# Editing an antibody Fv against a Streptococcus putative nucleotidyltransferase

The target is a putative nucleotidyltransferase from Streptococcus: MLHHYLNTARTQMNKYLSGDKVKPKKYFYALRPILACRWIEKYHSIPPILFDDLVKELLPDEMKEHVSRLLDIKINSPEGMEIEPIKPIQDYILDNIQELDAYIQNVTEEKKEWETLNQFFLEELGHD

We start from this Fv, whose residues we mark VH or VL and number sequentially along each chain: VH: QVQLQQWGAGLLKPSETLSLTCGVYGESYSDDSWSWVRQPPGKRLEWIGEIFSKGRTEYHPSLKSRVTISLDMSKNQFSLNLTSVTAADTAVYFCARVDDDLDQAFDPWGQGTLVTVSS VL: DIQMTQSPSFVSASVGDRVTITCRASQGIFDELAWYQQKPGKAPKLVIYAADNLQSGVPSRFSGSGSGTEFTLTISSLQPEDFATYYCQHVAPYPSFGQGTKLEIK

Predicted starting complex, target first:
């Protein structure tokens, strides 16, 4: 689950959010999977579908005003309107991608260590 | 309305390079991207990759080492090159617009080109 | 990779029947799903985008629903022109398609 959501966030950032101008709706293409990752990290369960549920549970307090303003821009703007990148949201997305990538690497290394130990124990037991 | 028409050679030998071109007719470049998809006989559609109007590309990881998608803005065309083909690359190849207003769904599609790689 | 699994693989139905086709994603994809109709020898045609939005020019007897991991395409009263193969598609980050559901006349 985590690999999918993190790859989605990274790819959407690269596709739509790396330029001089961005569409407000494209921020949600990266934010939803990031918050889904944070849900899985915290609760080890299937994330809720609704963005509002993810935001209420997982979005840091300092980011709530920025995302609320982004939502206001999206609602009140013509479809397809471009804006200057919103630095706090850009930084939040990039920082979370980096942190979640490190988290996933740590979980993967621990799994490899446990699999190696389990295989060693199975081989010792099988020599009975 | 955007229309897509595609062309290129349909019969290849192993190790050759598949080369297809898709012509884009109508107005729709600012927010769209352009994709290639293939369908092996009797099997599901497989996404190959896409190119954005500014030239950035994304490729399916399993094909990334062999595939190049290019855009010629002066001719309103984009192309697919797939190197070192084998029989496993036999399929109908489609170009498609990735429509930003349709939340990245594919519409329209080209007419398709059957590419057969002989044994 | 997200795997898209459709059921059933085949439907045999009569004109006027209500038909429901299911698509299941291996992981949550929110509403990022499209449905396509494909007739033999033709390119796919977009029917539904973003899970439940009807594409322009598609008859209102088609509808989509679902979110997360489970999605449905419904044809409320089957017409002769609706006999085709239907594919679901996850649109990002790497688009992937279901194996298809072939709808045949009974």
């Amino acid at each position: 689950m985590l690999h999918h959501y993190l790859n989605t966030a990274r790819t959407q950032m690269n596709k739509y959010l790396s330029g001089d101008k961005v569409k407000p709706k494209k921020y949600f293409y990266a934010l939803r999977p990031i918050l889904a990752c944070r849900w899985i990290e915290k609760y080890h369960s299937i994330p809720p579908i609704l963005f509002d549920d993810l935001v209420k549970e997982l979005l840091p307090d300092e980011m709530k005003e920025h995302v609320s303003r982004l939502l206001d821009i999206k609602i009140n703007s013509p479809e397809g309107m471009e804006i200057e990148p919103i630095k706090p949201i850009q930084d939040y997305i990039l920082d979370n991608i980096q942190e979640l990538d490190a988290y996933i690497q740590n979980v993967t290394e621990e799994k490899k260590e446990w699999e190696t130990l389990n295989q060693f124990f199975l081989e010792e037991l099988g020599h009975d | 309305q955007v229309q897509l028409q595609q062309w290129g050679a349909g019969l290849l030998k192993p190790s050759e390079t598949l080369s297809l071109t898709c012509g884009v007719y109508g107005e729709s470049y600012s927010d769209d991207s352009w994709s290639w998809v293939r369908q092996p006989p009797g099997k599901r559609l497989e996404w190959i990759g896409e190119i954005f109007s500014k030239g950035r590309t994304e490729y399916h990881p399993s094909l990334k080492s062999r595939v190049t998608i290019s855009l010629d803005m002066s001719k309103n065309q984009f192309s697919l090159n797939l190197t070192s083909v084998t029989a496993a690359d036999t399929a109908v190849y489609f170009c498609a617009r990735v429509d930003d207003d349709l939340d990245q769904a594919f519409d329209p599609w080209g007419q398709g080109t059957l590419v057969t790689v002989s044994s | 990779d997200i795997q898209m699994t459709q059921s059933p693989s085949f439907v045999s139905a009569s004109v006027g029947d209500r038909v429901t086709i299911t698509c299941r994603a291996s992981q949550g994809i929110f509403d990022e799903l499209a449905w396509y109709q494909q007739k033999p020898g033709k390119a796919p045609k977009l029917v539904i985008y973003a899970a439940d939005n009807l594409q322009s020019g598609v008859p209102s007897r088609f509808s989509g629903s679902g979110s997360g991991t489970e999605f449905t395409l419904t044809i409320s009263s089957l017409q002769p022109e609706d006999f085709a193969t239907y594919y679901c598609q996850h649109v990002a980050p790497y688009p992937s398609f279901g194996q298809g559901t072939k709808l045949e006349i009974k």

Every structure and change in binding here is a computational prediction, not a measurement.

1. We begin with VH D100F/Q104F and VL I29L/F30W. VH Asp100 forms salt bridges with target Lys23 and Lys26, and VH Gln104 rests against Tyr16. VL Ile29 grazes His4, while VL Phe30 lies against Tyr5, Arg32 and Pro33. Predicted binding after these edits is far weaker. The binder can no longer be placed reliably, so lost charge pairing and added bulk are only suspects.

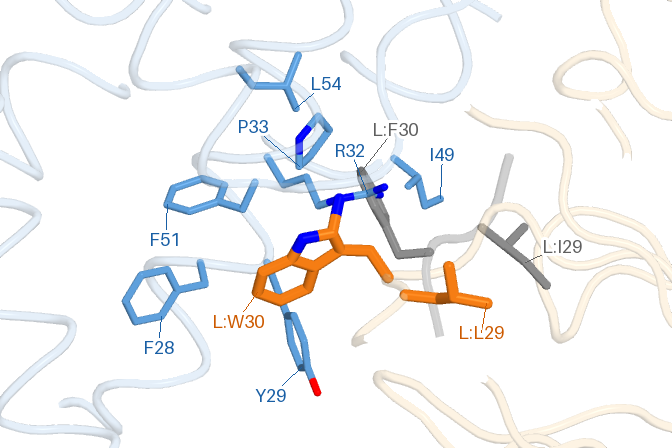
VL F30W/I29L near target Tyr29, Arg32 and Pro33, with old side chains gray, new ones orange and target residues blue. Only one of the repeated predictions is pictured each time, with dashes for its possible hydrogen bonds; only those that persist from model to model count as bonds in the text.

2. VL F30Y, alone, adds a hydroxyl to the ring that meets target Tyr5, Arg32 and Pro33. This form is predicted to grip far less tightly. Its placement is uncertain, but the site may resent the extra size or the cost of burying a polar group.

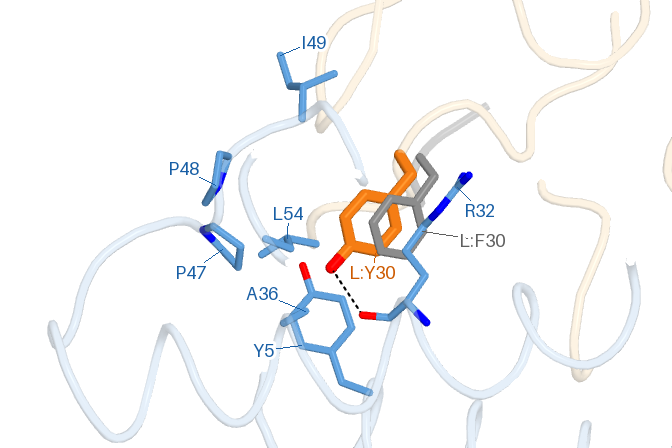
VL F30Y among target Tyr5, Arg32, Ile49 and Leu54.

3. VH E58Q neutralizes a CDR-H2 glutamate that only brushes target Thr11. The variant shows improved predicted binding and becomes the working design. VH Gln58 settles against Thr11, perhaps because an amide is easier to withdraw from water than a carboxylate.

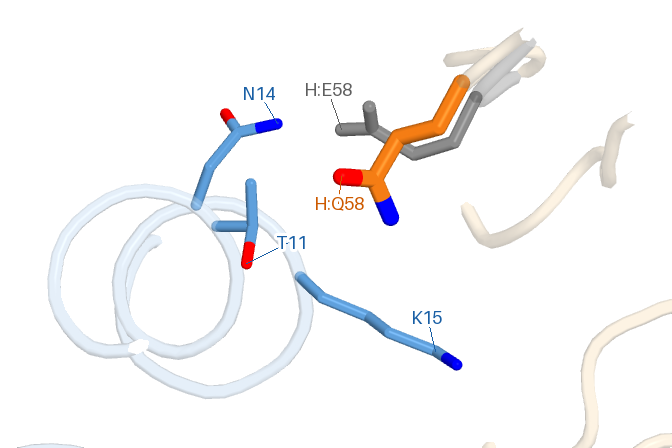
VH E58Q beside target Thr11, Asn14 and Lys15.

4. Next come VH S33A/D103E and VL G28R/F30L. VH Ser33 skims target Lys15, and VH Asp103 pairs with Lys25 and hydrogen-bonds to Tyr29. The VL Gly28 backbone bonds to Tyr5, and VL Phe30 contacts Tyr5 and Arg32. Together the edits yield a far looser binder in the model. No dependable arrangement emerges; losing the aromatic ring may contribute, but we cannot separate the edits.

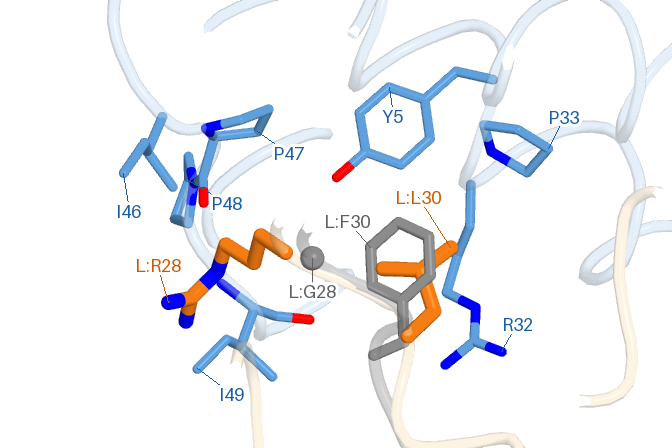
VL F30L/G28R laid onto the earlier design's pose, near target Tyr5, Arg32 and Ile49.

5. Now take VH V98G/D101E/D103N with VL D31S. In CDR-H3, VH Val98 grazes target Lys15, VH Asp101 sits near the like-charged Glu79, and VH Asp103 holds Lys25 and Tyr29. VL Asp31 pairs with Arg32. Computed binding is much weaker. VH Asn103 keeps the Tyr29 bond, but the salt bridges from positions VH 103 and VL 31 disappear, as does a bond from VH Gln104 to Gln12. VH Gly98 makes no lasting contact, and VH Glu101 still faces Glu79. The lost charge pairs are a likely cost.

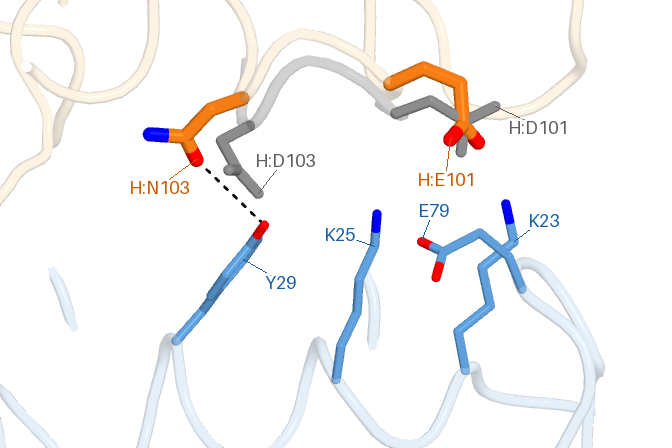
VH D103N/D101E with target Lys23, Lys25, Tyr29 and Glu79.

6. We turn to VH R56S/D101E and VL I29T/E32K. VH Arg56 bonds to the target's Asn14 backbone, VH Asp101 neighbours Glu79, VL Ile29 brushes His4, and VL Glu32 pairs with Arg32. This form is expected to grip less tightly. VH Ser56 and VL Thr29 fall out of contact, and VH Glu101 stays near Glu79. VL Lys32 lies against Tyr29, while both salt bridges to Arg32 and the one from VH Asp103 to Lys25 vanish. Reversing a charge probably unsettles this basic patch.

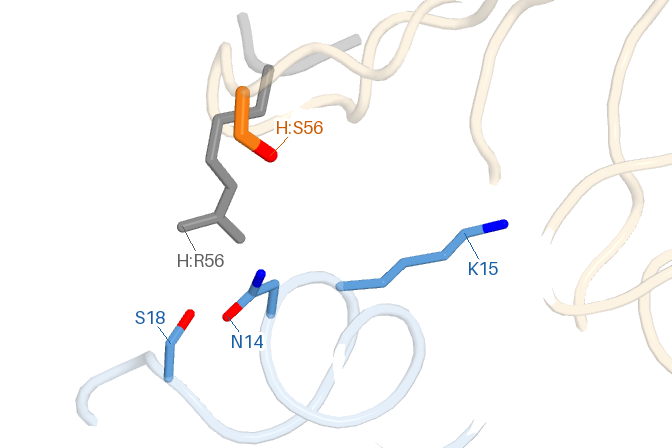
VH R56S near target Asn14, Lys15 and Ser18.

7. VL D31E lengthens a CDR-L1 acid that pairs with target Arg32. The variant shows improved modelled binding, and we carry it forward. VL Glu31 makes the same salt bridge, while VH Asp31 loses its packing against Lys23. Longer reach might help, but the contacts do not explain the gain.

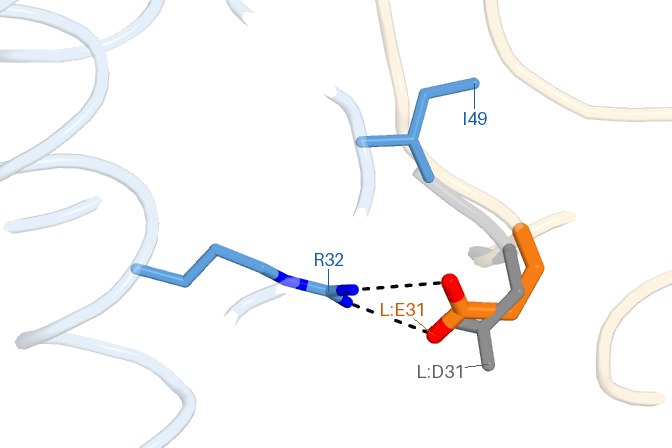
VL D31E beside target Arg32 and Ile49.

8. Consider VH R56K/Q58D/D103E with VL I29L. VH Arg56 bonds to the target backbone at Asn14 and Lys15, VH Gln58 rests on Thr11, VH Asp103 bonds to Tyr29, and VL Ile29 skims His4. These edits are predicted to yield a much looser binder. VH Lys56 bonds to Asn14 and Ser18, and VH Glu103 keeps Tyr29, but VH Asp58 scarcely reaches Thr11 and VL Leu29 disengages. Hydrogen bonds to His4, Thr11 and Gln12 go elsewhere. Returning an acid to VH 58 plausibly contributes.

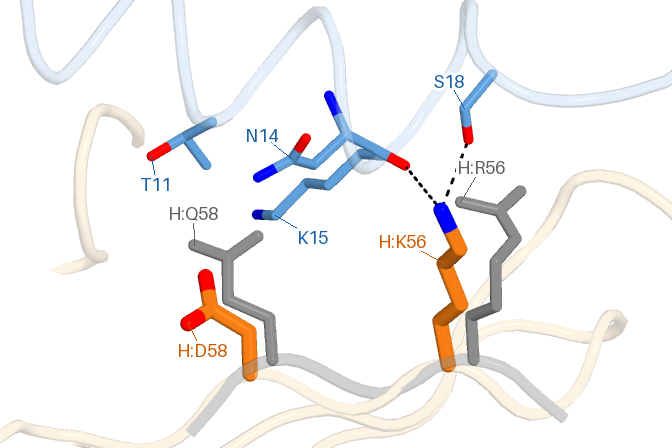
VH R56K/Q58D with target Thr11, Asn14, Lys15 and Ser18.

9. Here we have VH F52Y/Q104D and VL A92Q/P93Y. VH Phe52 leans on target Lys15, and VH Gln104 bonds to Gln12 and Tyr16 and contacts Tyr29. In CDR-L3, VL Ala92 meets Gln12, while VL Pro93 touches Asn7 and bonds through its backbone to Thr11. Predicted binding is stronger, making this the working design. VH Tyr52 stays on Lys15, and VH Asp104 adds a salt bridge to that lysine while keeping Tyr16. VL Gln92 bonds to Gln12, VL Tyr93 bonds to Asn7, and VH Asp101 now pairs with Lys23. The richer polar network probably helps, though no edit is isolated.

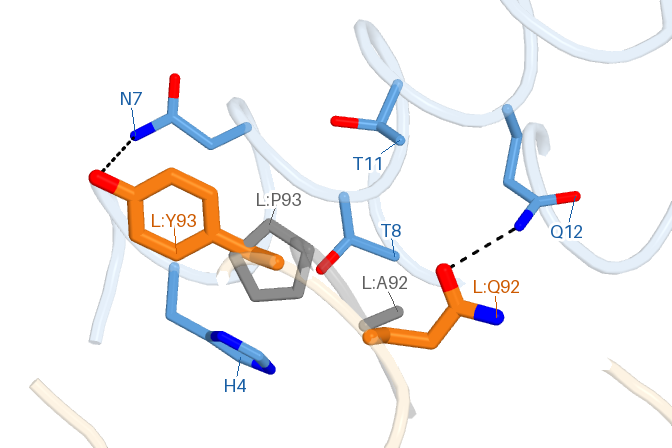
VL P93Y/A92Q against target His4, Asn7, Thr8 and Gln12.

10. This variant carries VH Q58K/V98L and VL F30Y/E31Q. VH Gln58 bonds to target Thr11, VH Val98 grazes Lys15, VL Phe30 contacts Tyr5 and Arg32, and VL Glu31 pairs with Arg32. In the model it grips far less tightly. VL Tyr30 still packs and VH Leu98 remains marginal, but VL Gln31 releases Arg32. VH Lys58 brings positive charge near Lys15, and VH Asp104 switches from Lys15 to Lys26. Poorer charge matching may compound a tyrosine edit already unfavorable alone.

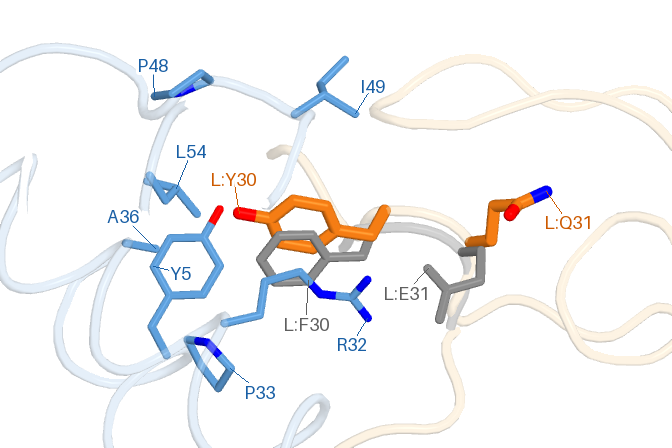
VL F30Y/E31Q among target Tyr5, Arg32 and Ile49.

11. Next are VH R56L and VL E31D/V91T/Y93A. VH Arg56 bonds to the target's Asn14 backbone, VL Glu31 pairs with Arg32, VL Val91 has no stable partner, and VL Tyr93 engages His4 and Asn7. The variant shows improved computed binding and becomes the working design. VH Leu56 only skims Asn14, VL Asp31 keeps Arg32, and VL Thr91 stays unengaged. VL Ala93 nestles against Asn7 and Thr8, bonding to Thr8 through its backbone. VL Tyr94 gains Asn7, and VH Asp104 gains Gln12. The small alanine may let CDR-L3 sit closer, but the gain belongs to the set.

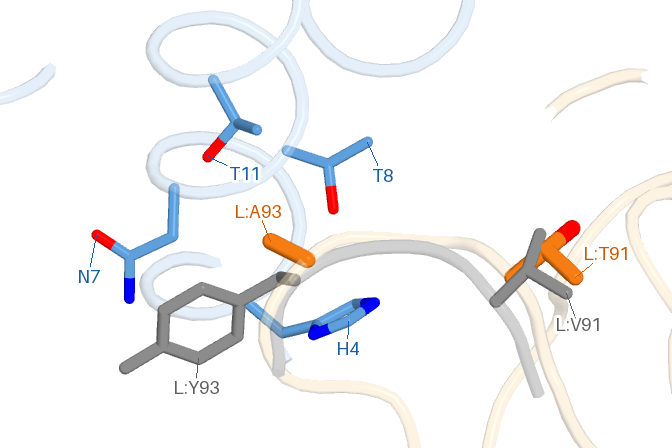
VL Y93A/V91T near target His4, Asn7, Thr8 and Thr11.

12. We move to VH S33A with VL F30G/A93P/Y94G. VH Ser33 brushes target Lys15, and VL Phe30 now rests on Arg32 and Leu54. VL Ala93 holds Asn7 and Thr8, and VL Tyr94 touches Asn7. These edits yield a far looser predicted binder. Its position is unresolved, though replacing two rings with glycine plausibly removes packing and loosens both loops.

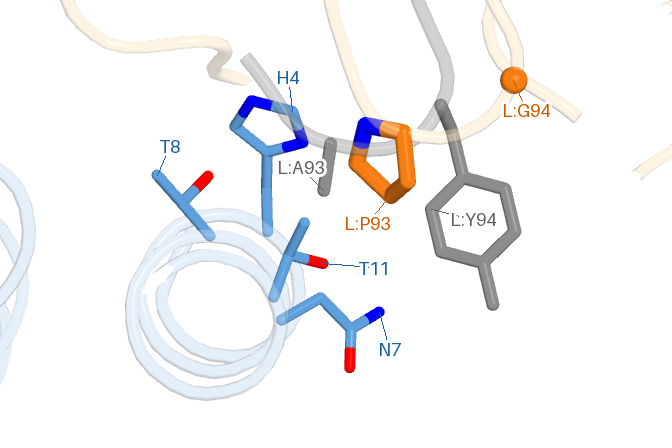
VL A93P/Y94G near target His4, Asn7, Thr8 and Thr11.

13. VL Y94H changes only the ring lying against target Asn7. Predicted binding is about the same, so we keep the tyrosine. VL His94 makes just a glancing contact with Asn7, while VH Ser33 gains a hydrogen bond to Lys15. The two shifts may offset each other.

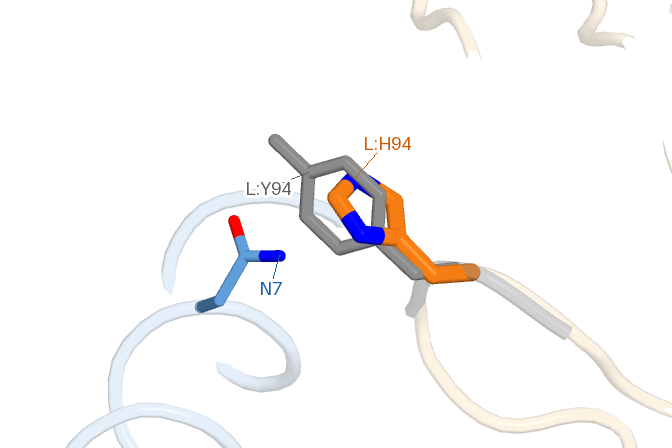
VL Y94H beside target Asn7.

14. Now consider VH S33D/D103R and VL G28R/Y94F. VH Ser33 grazes target Lys15, VH Asp103 holds Lys25 and Tyr29, the VL Gly28 backbone bonds to Tyr5, and VL Tyr94 meets Asn7. This form is expected to grip much less tightly. Yet VH Asp33 pairs with Lys15, VL Arg28 reaches Ile46, Pro47 and Ile49, and VL Phe94 keeps Asn7. VH Arg103, however, gives up Lys25 and approaches Arg32, and contacts with Gln12, Lys26 and Leu54 lapse elsewhere. That repulsion and those losses probably outweigh the additions.

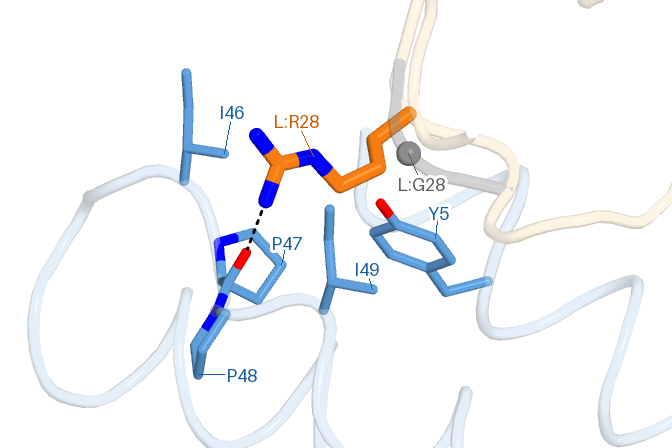
VL G28R with target Tyr5, Ile46, Pro47 and Ile49.

15. Take VH E50D/S53L/D104N with VL A93L. VH Glu50 and VH Asp104 both pair with target Lys15, the latter also bonding to Gln12 and Tyr16. VH Ser53 has no regular contact, and VL Ala93 sits against Asn7 and Thr8. The variant shows greatly reduced predicted binding. Without a trustworthy structure, we can only suspect that shortening one acid and neutralizing the other weakens the hold on Lys15.

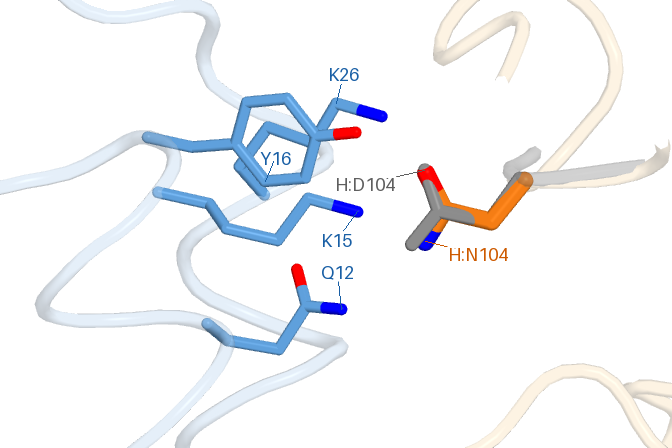
VH D104N laid onto the earlier design's pose, near target Gln12, Lys15, Tyr16 and Lys26.

16. Here VH D103G joins VL Q27D/D31E/Y94V. VH Asp103 engages target Lys25 and Tyr29, VL Gln27 contacts Met1 and His4, VL Asp31 pairs with Arg32, and VL Tyr94 touches Asn7. The edits yield a much looser binder in the model. No placement is convincing, but glycine cannot supply the side-chain contacts of VH Asp103, which is one likely cost.

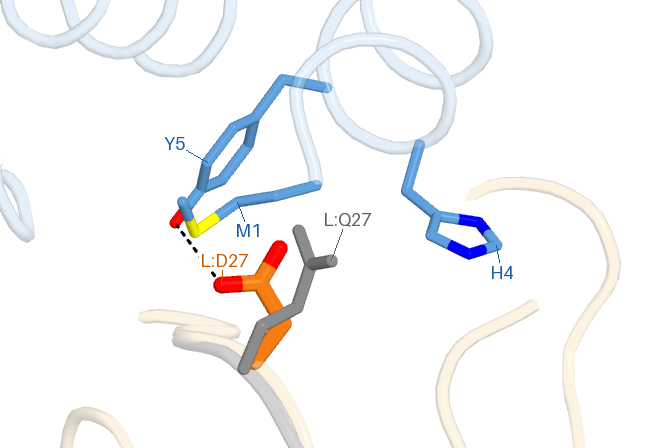
VL Q27D beside target Met1, His4 and Tyr5.

17. We come to VH Y52F/S53P/L56E with VL D31E. VH Tyr52 leans on target Lys15, VH Ser53 is unengaged, VH Leu56 skims Asn14, and VL Asp31 pairs with Arg32. Computed binding is about the same, and the working design stands. VH Phe52 contacts Thr11 and Lys15, VH Pro53 stays unengaged, VH Glu56 bonds to Asn14, and VL Glu31 keeps Arg32. VH Asp31 gains a salt bridge to Lys23 as VH Asp104 loses Gln12, so gains and losses may cancel.

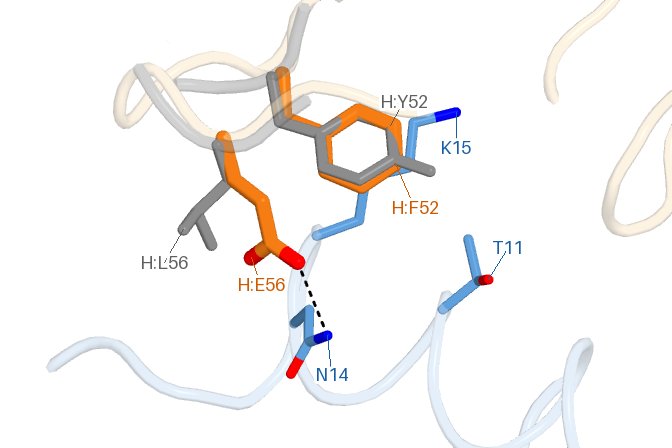
VH Y52F/L56E near target Thr11, Asn14 and Lys15.

The best design overall is variant 11, predicted to bind far more strongly than the start. It carries VH F52Y/R56L/E58Q/Q104D and VL V91T/A92Q/P93A, with VL 31 back at aspartate, and its interface is modelled with confidence.

Its sequence is: VH: QVQLQQWGAGLLKPSETLSLTCGVYGESYSDDSWSWVRQPPGKRLEWIGEIYSKGLTQYHPSLKSRVTISLDMSKNQFSLNLTSVTAADTAVYFCARVDDDLDDAFDPWGQGTLVTVSS VL: DIQMTQSPSFVSASVGDRVTITCRASQGIFDELAWYQQKPGKAPKLVIYAADNLQSGVPSRFSGSGSGTEFTLTISSLQPEDFATYYCQHTQAYPSFGQGTKLEIK

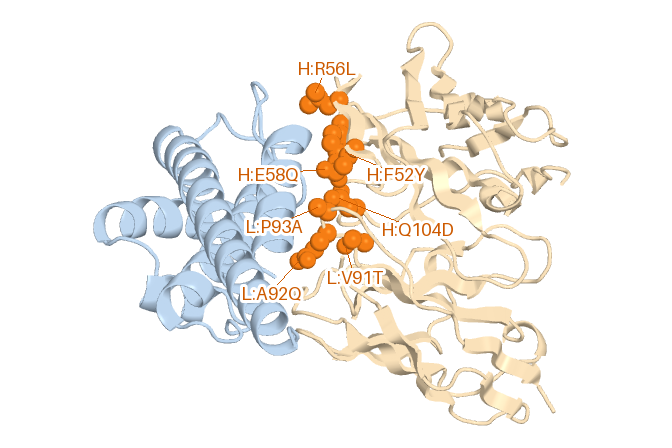
The whole final complex, with the target pale blue, the binder pale orange and side chains that differ from the start as orange spheres.

So what does this target want? The predictions favor acids facing its basic residues: VH Glu50 and VH Asp104 at Lys15, VH Asp100 and VH Asp101 at Lys23, VH Asp103 at Lys25, and VL Glu32 with either acid at VL 31 facing Arg32.

Around those charges, they favor phenylalanine at VL 30, an aromatic ring at VH 52 over Lys15, and a neutral amide at VH 58 beside Thr11. Along the start of the target's chain, VL Gln27, VL Gly28, VL Gln92 and a compact VL Ala93 supply hydrogen bonds and close contact. VH 56 appears more tolerant, and VL 94 accepts histidine.

They disfavor neutralizing the paired acids or putting positive charge near Lys15 or Arg32. Every variant replacing VL Phe30 or VH Asp103 has much weaker predicted binding, although only the phenylalanine is tested alone. Extra contacts elsewhere do not appear to repay the loss of these central ones.